Side-chain replacements in a minibinder against IscR

The target is the HTH-type transcriptional regulator IscR from Alphaproteobacteria.

Target sequence: MKLSAKGRTAVTAVADLATQTALCGPGSRVRLNEIAERQGLSQSFLEQVFADLRRAGLVDSKRGPTGGYALTRAASDMAVSDIIAAVEEEVRAHGCRPDAALGCTGRTAKCLTHSLWGALEDHIGGFLSAVTVQMVVDGDLPKTKVPS

Starting binder sequence: MSPRQFRRFKRETRRHIRDLKRRVREGTVTDEQTKEALKAIVNLLMQLASEEKHRRRLREIFREVKALGEERPPTVEEKIRILEKLEEVLDQL

The structures and binding outcomes described here are all computed, with no experimental measurement behind them.

The first candidate carries the binder replacement R23A and, set against the starting design, is predicted to be a far weaker binder. In helix 1, R23 hydrogen-bonds to the backbone of target L23. Alanine has neither the reach nor the donor groups to do so, and the variant cannot be placed reliably on the target, which suggests that this bond is an anchor. The starting design remains the incumbent, the best design so far.

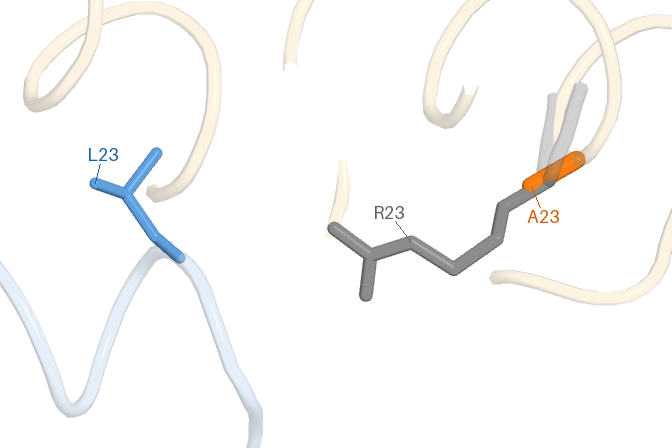
R23A beside target L23, with the old side chain in gray, the new one in orange and the target residue in blue. The close-ups each come from a single predicted structure, whose polar contacts are dashed; the discussion ignores those that don't recur across predictions.

The K39I mutant is expected to bind less avidly than the incumbent. Binder K39, in helix 2, forms a salt bridge with target D138, whereas the mutant has no well-defined binding mode. Setting a branched hydrocarbon beside a carboxylate, in place of a flexible cation, is a plausible cause. The lysine stays.

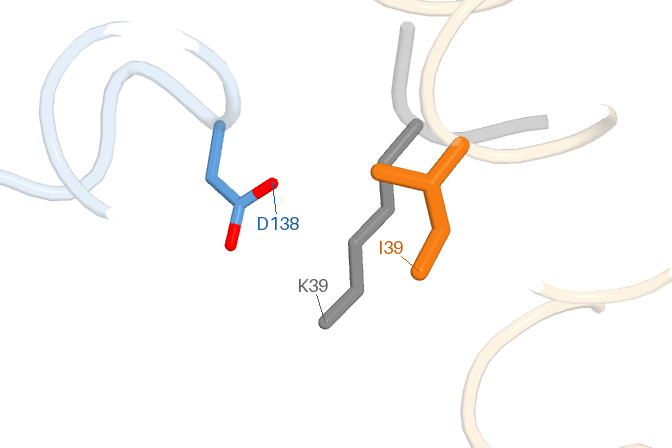
The K39I replacement, shown with target D138.

The predicted effect of K66I is likewise an impairment. From helix 3, binder K66 pairs with target D140 in a salt bridge that isoleucine cannot form. No dependable complex emerges for this candidate, perhaps because the acidic target loop loses a compensating charge, and the incumbent stands.

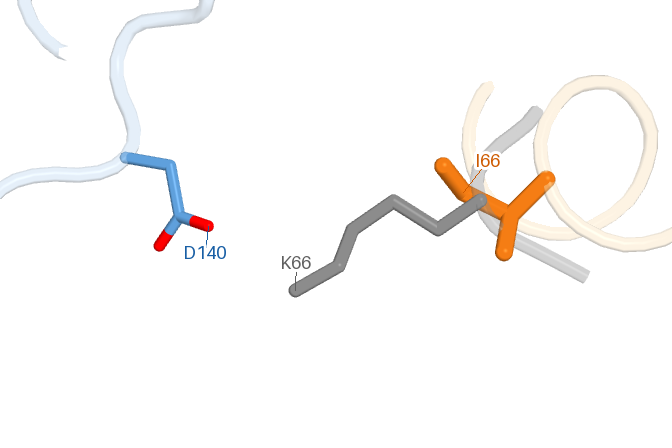
The K66I replacement, shown with target D140.

With H16L and K66R together, modelled affinity is greatly diminished versus the incumbent. Binder H16 rests against target L23 and binder K66 pairs with target D140, but the placement of their successors is uncertain. Arginine preserves the positive charge, so suspicion falls more naturally on the loss of the histidine ring, although the two effects cannot be separated. Neither replacement is kept.

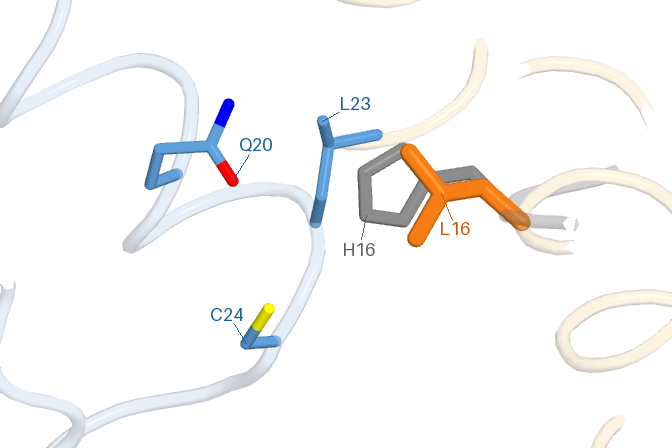
H16L with target Q20, L23 and C24, the variant superimposed on the earlier design's pose.

For this binder, combining E12K with L44I is predicted to hinder binding severely. Binder E12 only grazes target R38, while binder L44, in helix 2, lies against target T19. The double variant has no trustworthy docking arrangement and is dropped. Lysine may repel the target arginine, or the β-branched isoleucine may fit poorly where leucine sat, and either could account for the loss.

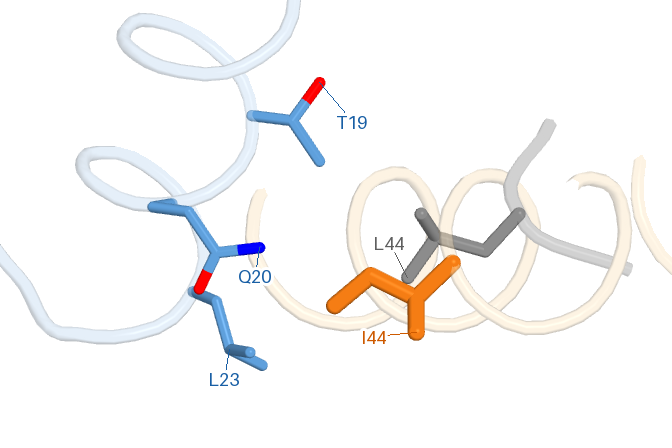
The L44I replacement near target T19, Q20 and L23.

The K21M variant is expected to keep roughly the affinity of the incumbent. Position 21 lies in binder helix 1, but neither lysine nor methionine makes a lasting contact with the target from there. Removing the charge therefore appears to matter little, and the replacement is not carried forward.

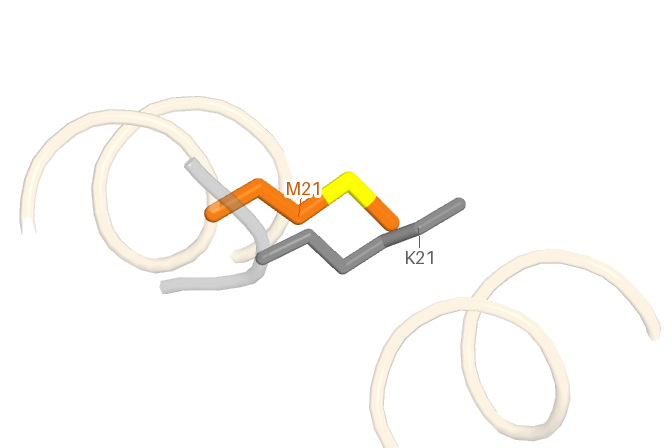
The K21M replacement, with no target residue near enough to be drawn.

The candidate bearing K39I and N43R, set against the incumbent, is a weaker binder in the predictions. It gives up the lysine that pairs with target D138 and the asparagine that hydrogen-bonds to the backbone of target V137, and its own contacts cannot be assigned with confidence. Since K39I is already unfavorable alone, the result says little about N43R. Both original residues remain.

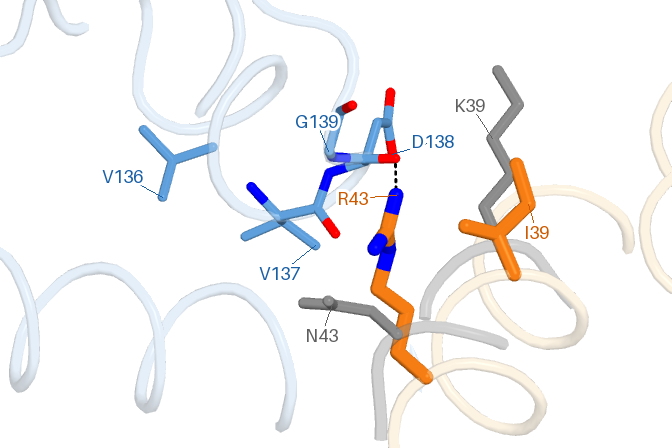
N43R and K39I alongside target V136, V137, D138 and G139.

The double mutant R8L and F9R is predicted to bind far more avidly than the incumbent. In binder helix 1, L8 trades the salt bridge between R8 and target E37 for packing against both E37 and R38 of the target. Where binder F9 simply lay against target R38, R9 hydrogen-bonds to that residue's backbone and to target Q39. Elsewhere, binder Q5 gains a bond to the backbone of target R38, while binder K39 loses its salt bridge with target D138. A closer fit along helix 1 seems to outweigh the lost ion pairs, though this comparison credits neither replacement individually. The candidate becomes the incumbent.

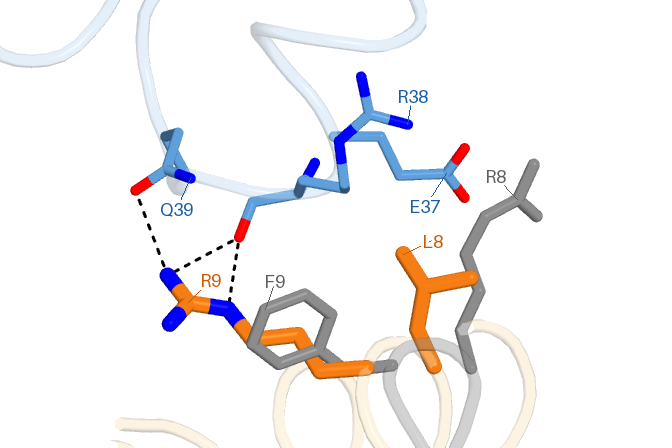
R8L and F9R opposite target E37, R38 and Q39.

For H16F, the computed outcome is a large impairment. Binder H16 contacts target L23, and phenylalanine spreads across target Q20, L23 and C24, while the salt bridge from binder K39 to target D138 returns. These apparent gains do not explain the result. Histidine, which is retained, may suit the site through its polarity, a reading also consistent with the earlier candidate containing H16L.

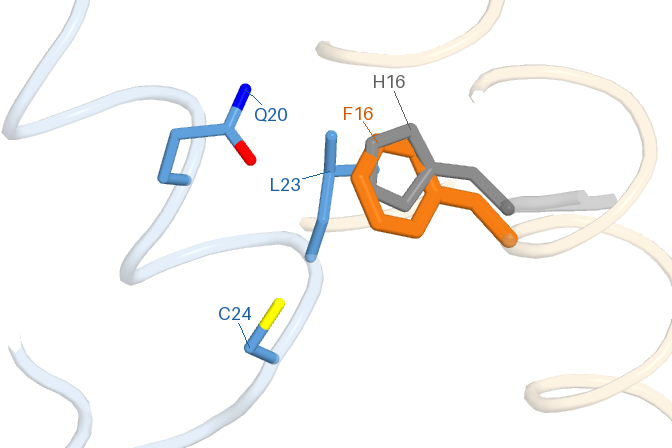
The H16F replacement beside target Q20, L23 and C24.

With F62K, predicted affinity is improved over the incumbent. In binder helix 3, F62 presses an aromatic ring against target D140, a poor partner for a nonpolar group. Lysine instead forms a salt bridge with that aspartate and hydrogen-bonds to the backbone of target D138 and G139. Its ammonium group seems to suit both the charge and the carbonyls of this stretch, and F62K joins the incumbent.

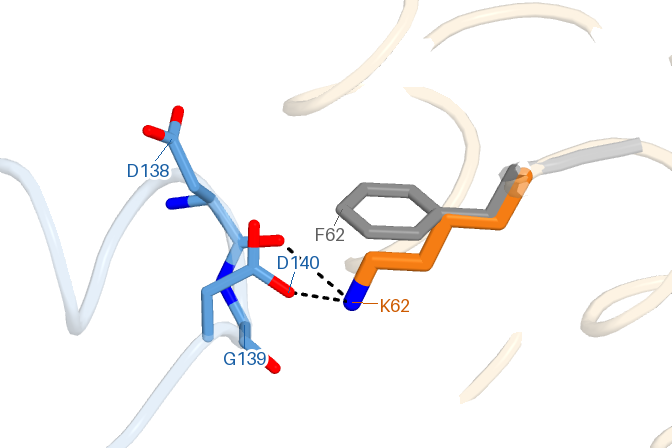
The F62K replacement with target D138, G139 and D140.

For this binder, R9S is modelled as essentially neutral. Serine makes no persistent target contact, so the hydrogen bonds from binder R9 to target Q39 and the backbone of target R38 disappear at little apparent cost. They may barely repay the price of ordering and desolvating an arginine. The incumbent keeps R9.

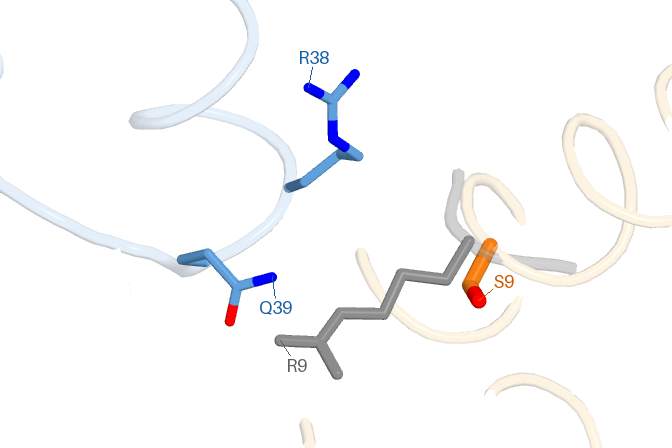
The R9S replacement near target R38 and Q39.

The variant combining A40E and K62S is expected to lose much of its affinity. Binder A40, in helix 2, sits against target L23, where a larger, charged glutamate would probably be hard to accommodate. Serine at binder position 62 lacks the length and charge with which lysine engages target D138, G139 and D140. The complex is too uncertain to show new contacts, either replacement could be responsible, and both are set aside.

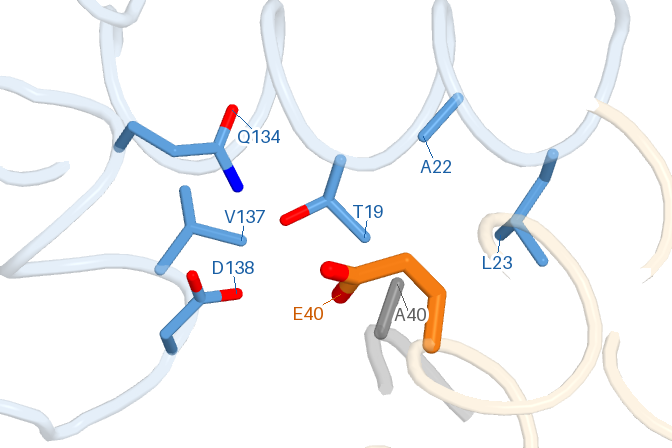
A40E amid target T19, A22, L23, Q134, V137 and D138.

The I41L variant, compared with the incumbent, is computed to be a stronger binder. Both isomers pack against target L23 from binder helix 2, so the contacts alone do not account for the gain. Leucine branches farther from the backbone and is generally more comfortable in a helix, either of which might help. The replacement is carried forward.

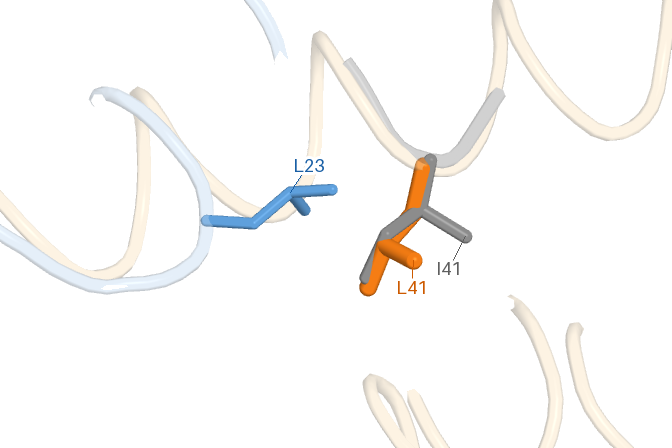
The I41L replacement next to target L23.

The Q5W mutant is predicted to bind far less avidly than this new incumbent. Binder Q5 hydrogen-bonds to the backbone of target R38 and Q39, whereas tryptophan merely leans on target G40. The neighbors suffer too: binder R4 loses its salt bridge with target E37, and binder L8 and R9 lose, respectively, their packing and backbone bond with target R38. The bulky indole apparently unseats this end of helix 1, so glutamine stays.

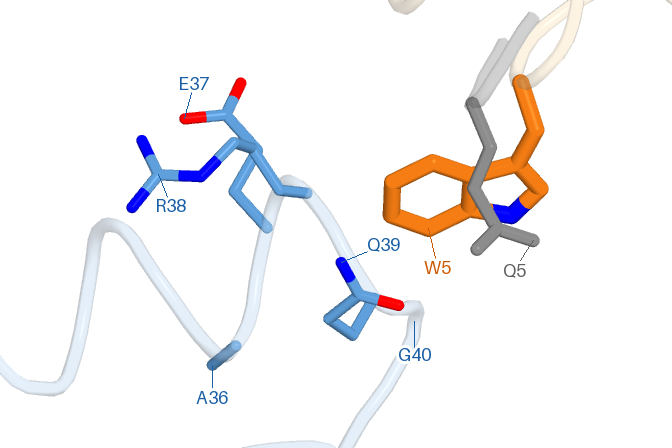
Q5W with target A36, E37, R38, Q39 and G40.

For L8R, which restores the starting residue, the prediction is an impairment. Binder L8 covers target E37 and R38, but arginine only brushes E37 and does not recover its original salt bridge. Binder Q5 also loses its bond to the backbone of target R38. Together with the neutral R9S result, this suggests that leucine supplies an important part of the earlier joint gain, and L8 is retained.

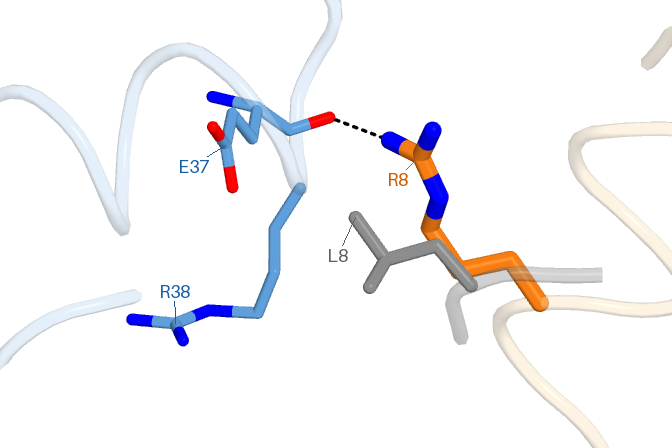
The L8R replacement facing target E37 and R38.

With R9T and L41W, computed affinity is sharply diminished versus the incumbent. Binder R9 bonds to target R38 and Q39, and binder L41 meets target L23, but the candidate yields no credible bound arrangement and is rejected. Because position 9 tolerates serine, crowding by tryptophan is the likelier cause, although neither replacement is tested alone.

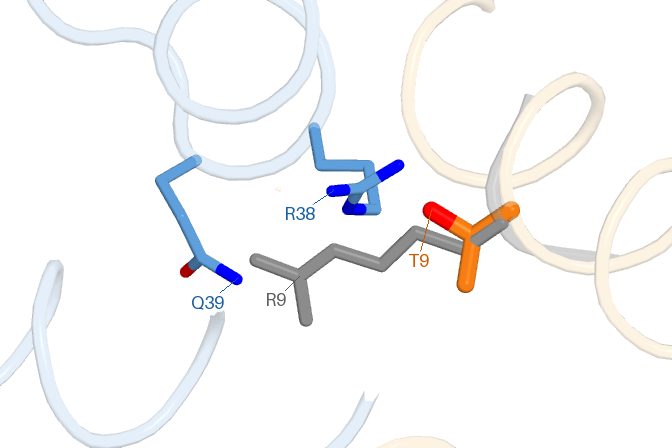
R9T with target R38 and Q39, the variant overlaid on the earlier design's pose.

For this binder, E36Q is predicted to leave binding about the same. In helix 2, binder E36 rests against target A22, while glutamine hydrogen-bonds to target Q134 instead. One modest interaction seems to be exchanged for another of similar worth, and the incumbent is unchanged.

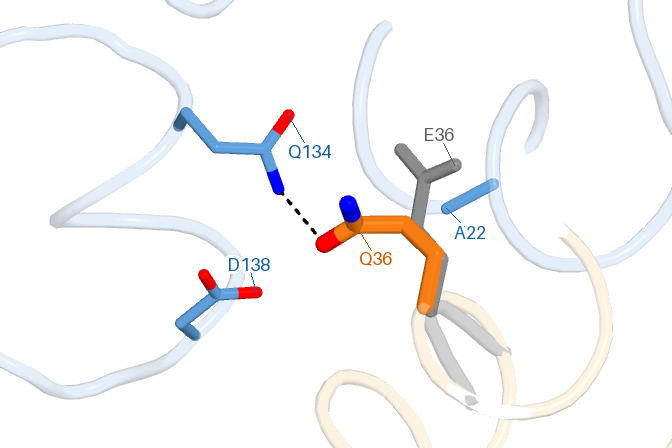
The E36Q replacement with target A22, Q134 and D138.

The best design overall carries R8L, F9R, I41L and F62K. Its interface is modelled with confidence, and it is predicted to bind far better than the starting design.

Final binder sequence: MSPRQFRLRKRETRRHIRDLKRRVREGTVTDEQTKEALKALVNLLMQLASEEKHRRRLREIKREVKALGEERPPTVEEKIRILEKLEEVLDQL

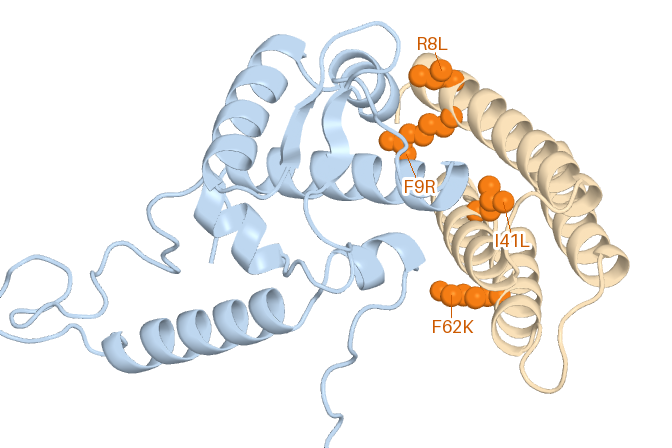
The final complex, with the target in pale blue, the binder in pale orange and side chains that differ from the start as orange spheres.

The predictions favor a binder that surrounds target L23 with closely fitted side chains: alanine at binder positions 37 and 40, leucine at 41, and histidine at 16, which also hydrogen-bonds to target Q20. Binder R23 secures the backbone of target L23, and binder L44 extends the packing to target T19. Shortening R23 to alanine or replacing H16 with phenylalanine is strongly disfavored. Charge at position 40 and bulk at 41 also look risky, though that evidence comes from paired replacements.

Along target E37 to Q39, the predictions favor leucine at binder position 8 for packing and glutamine at 5 for backbone hydrogen bonds, flanked by salt bridges from binder R4 and E12. Arginine at 8 and tryptophan at 5 are best avoided, whereas binder positions 9, 21 and 36 allow some latitude.

At target V136 to D140, the preference is for hydrogen-bond donors and positive charge, supplied by binder N43 and by lysines at 39, 62 and 66. At each of these lysine positions, the nonpolar alternative examined is predicted to bind less well.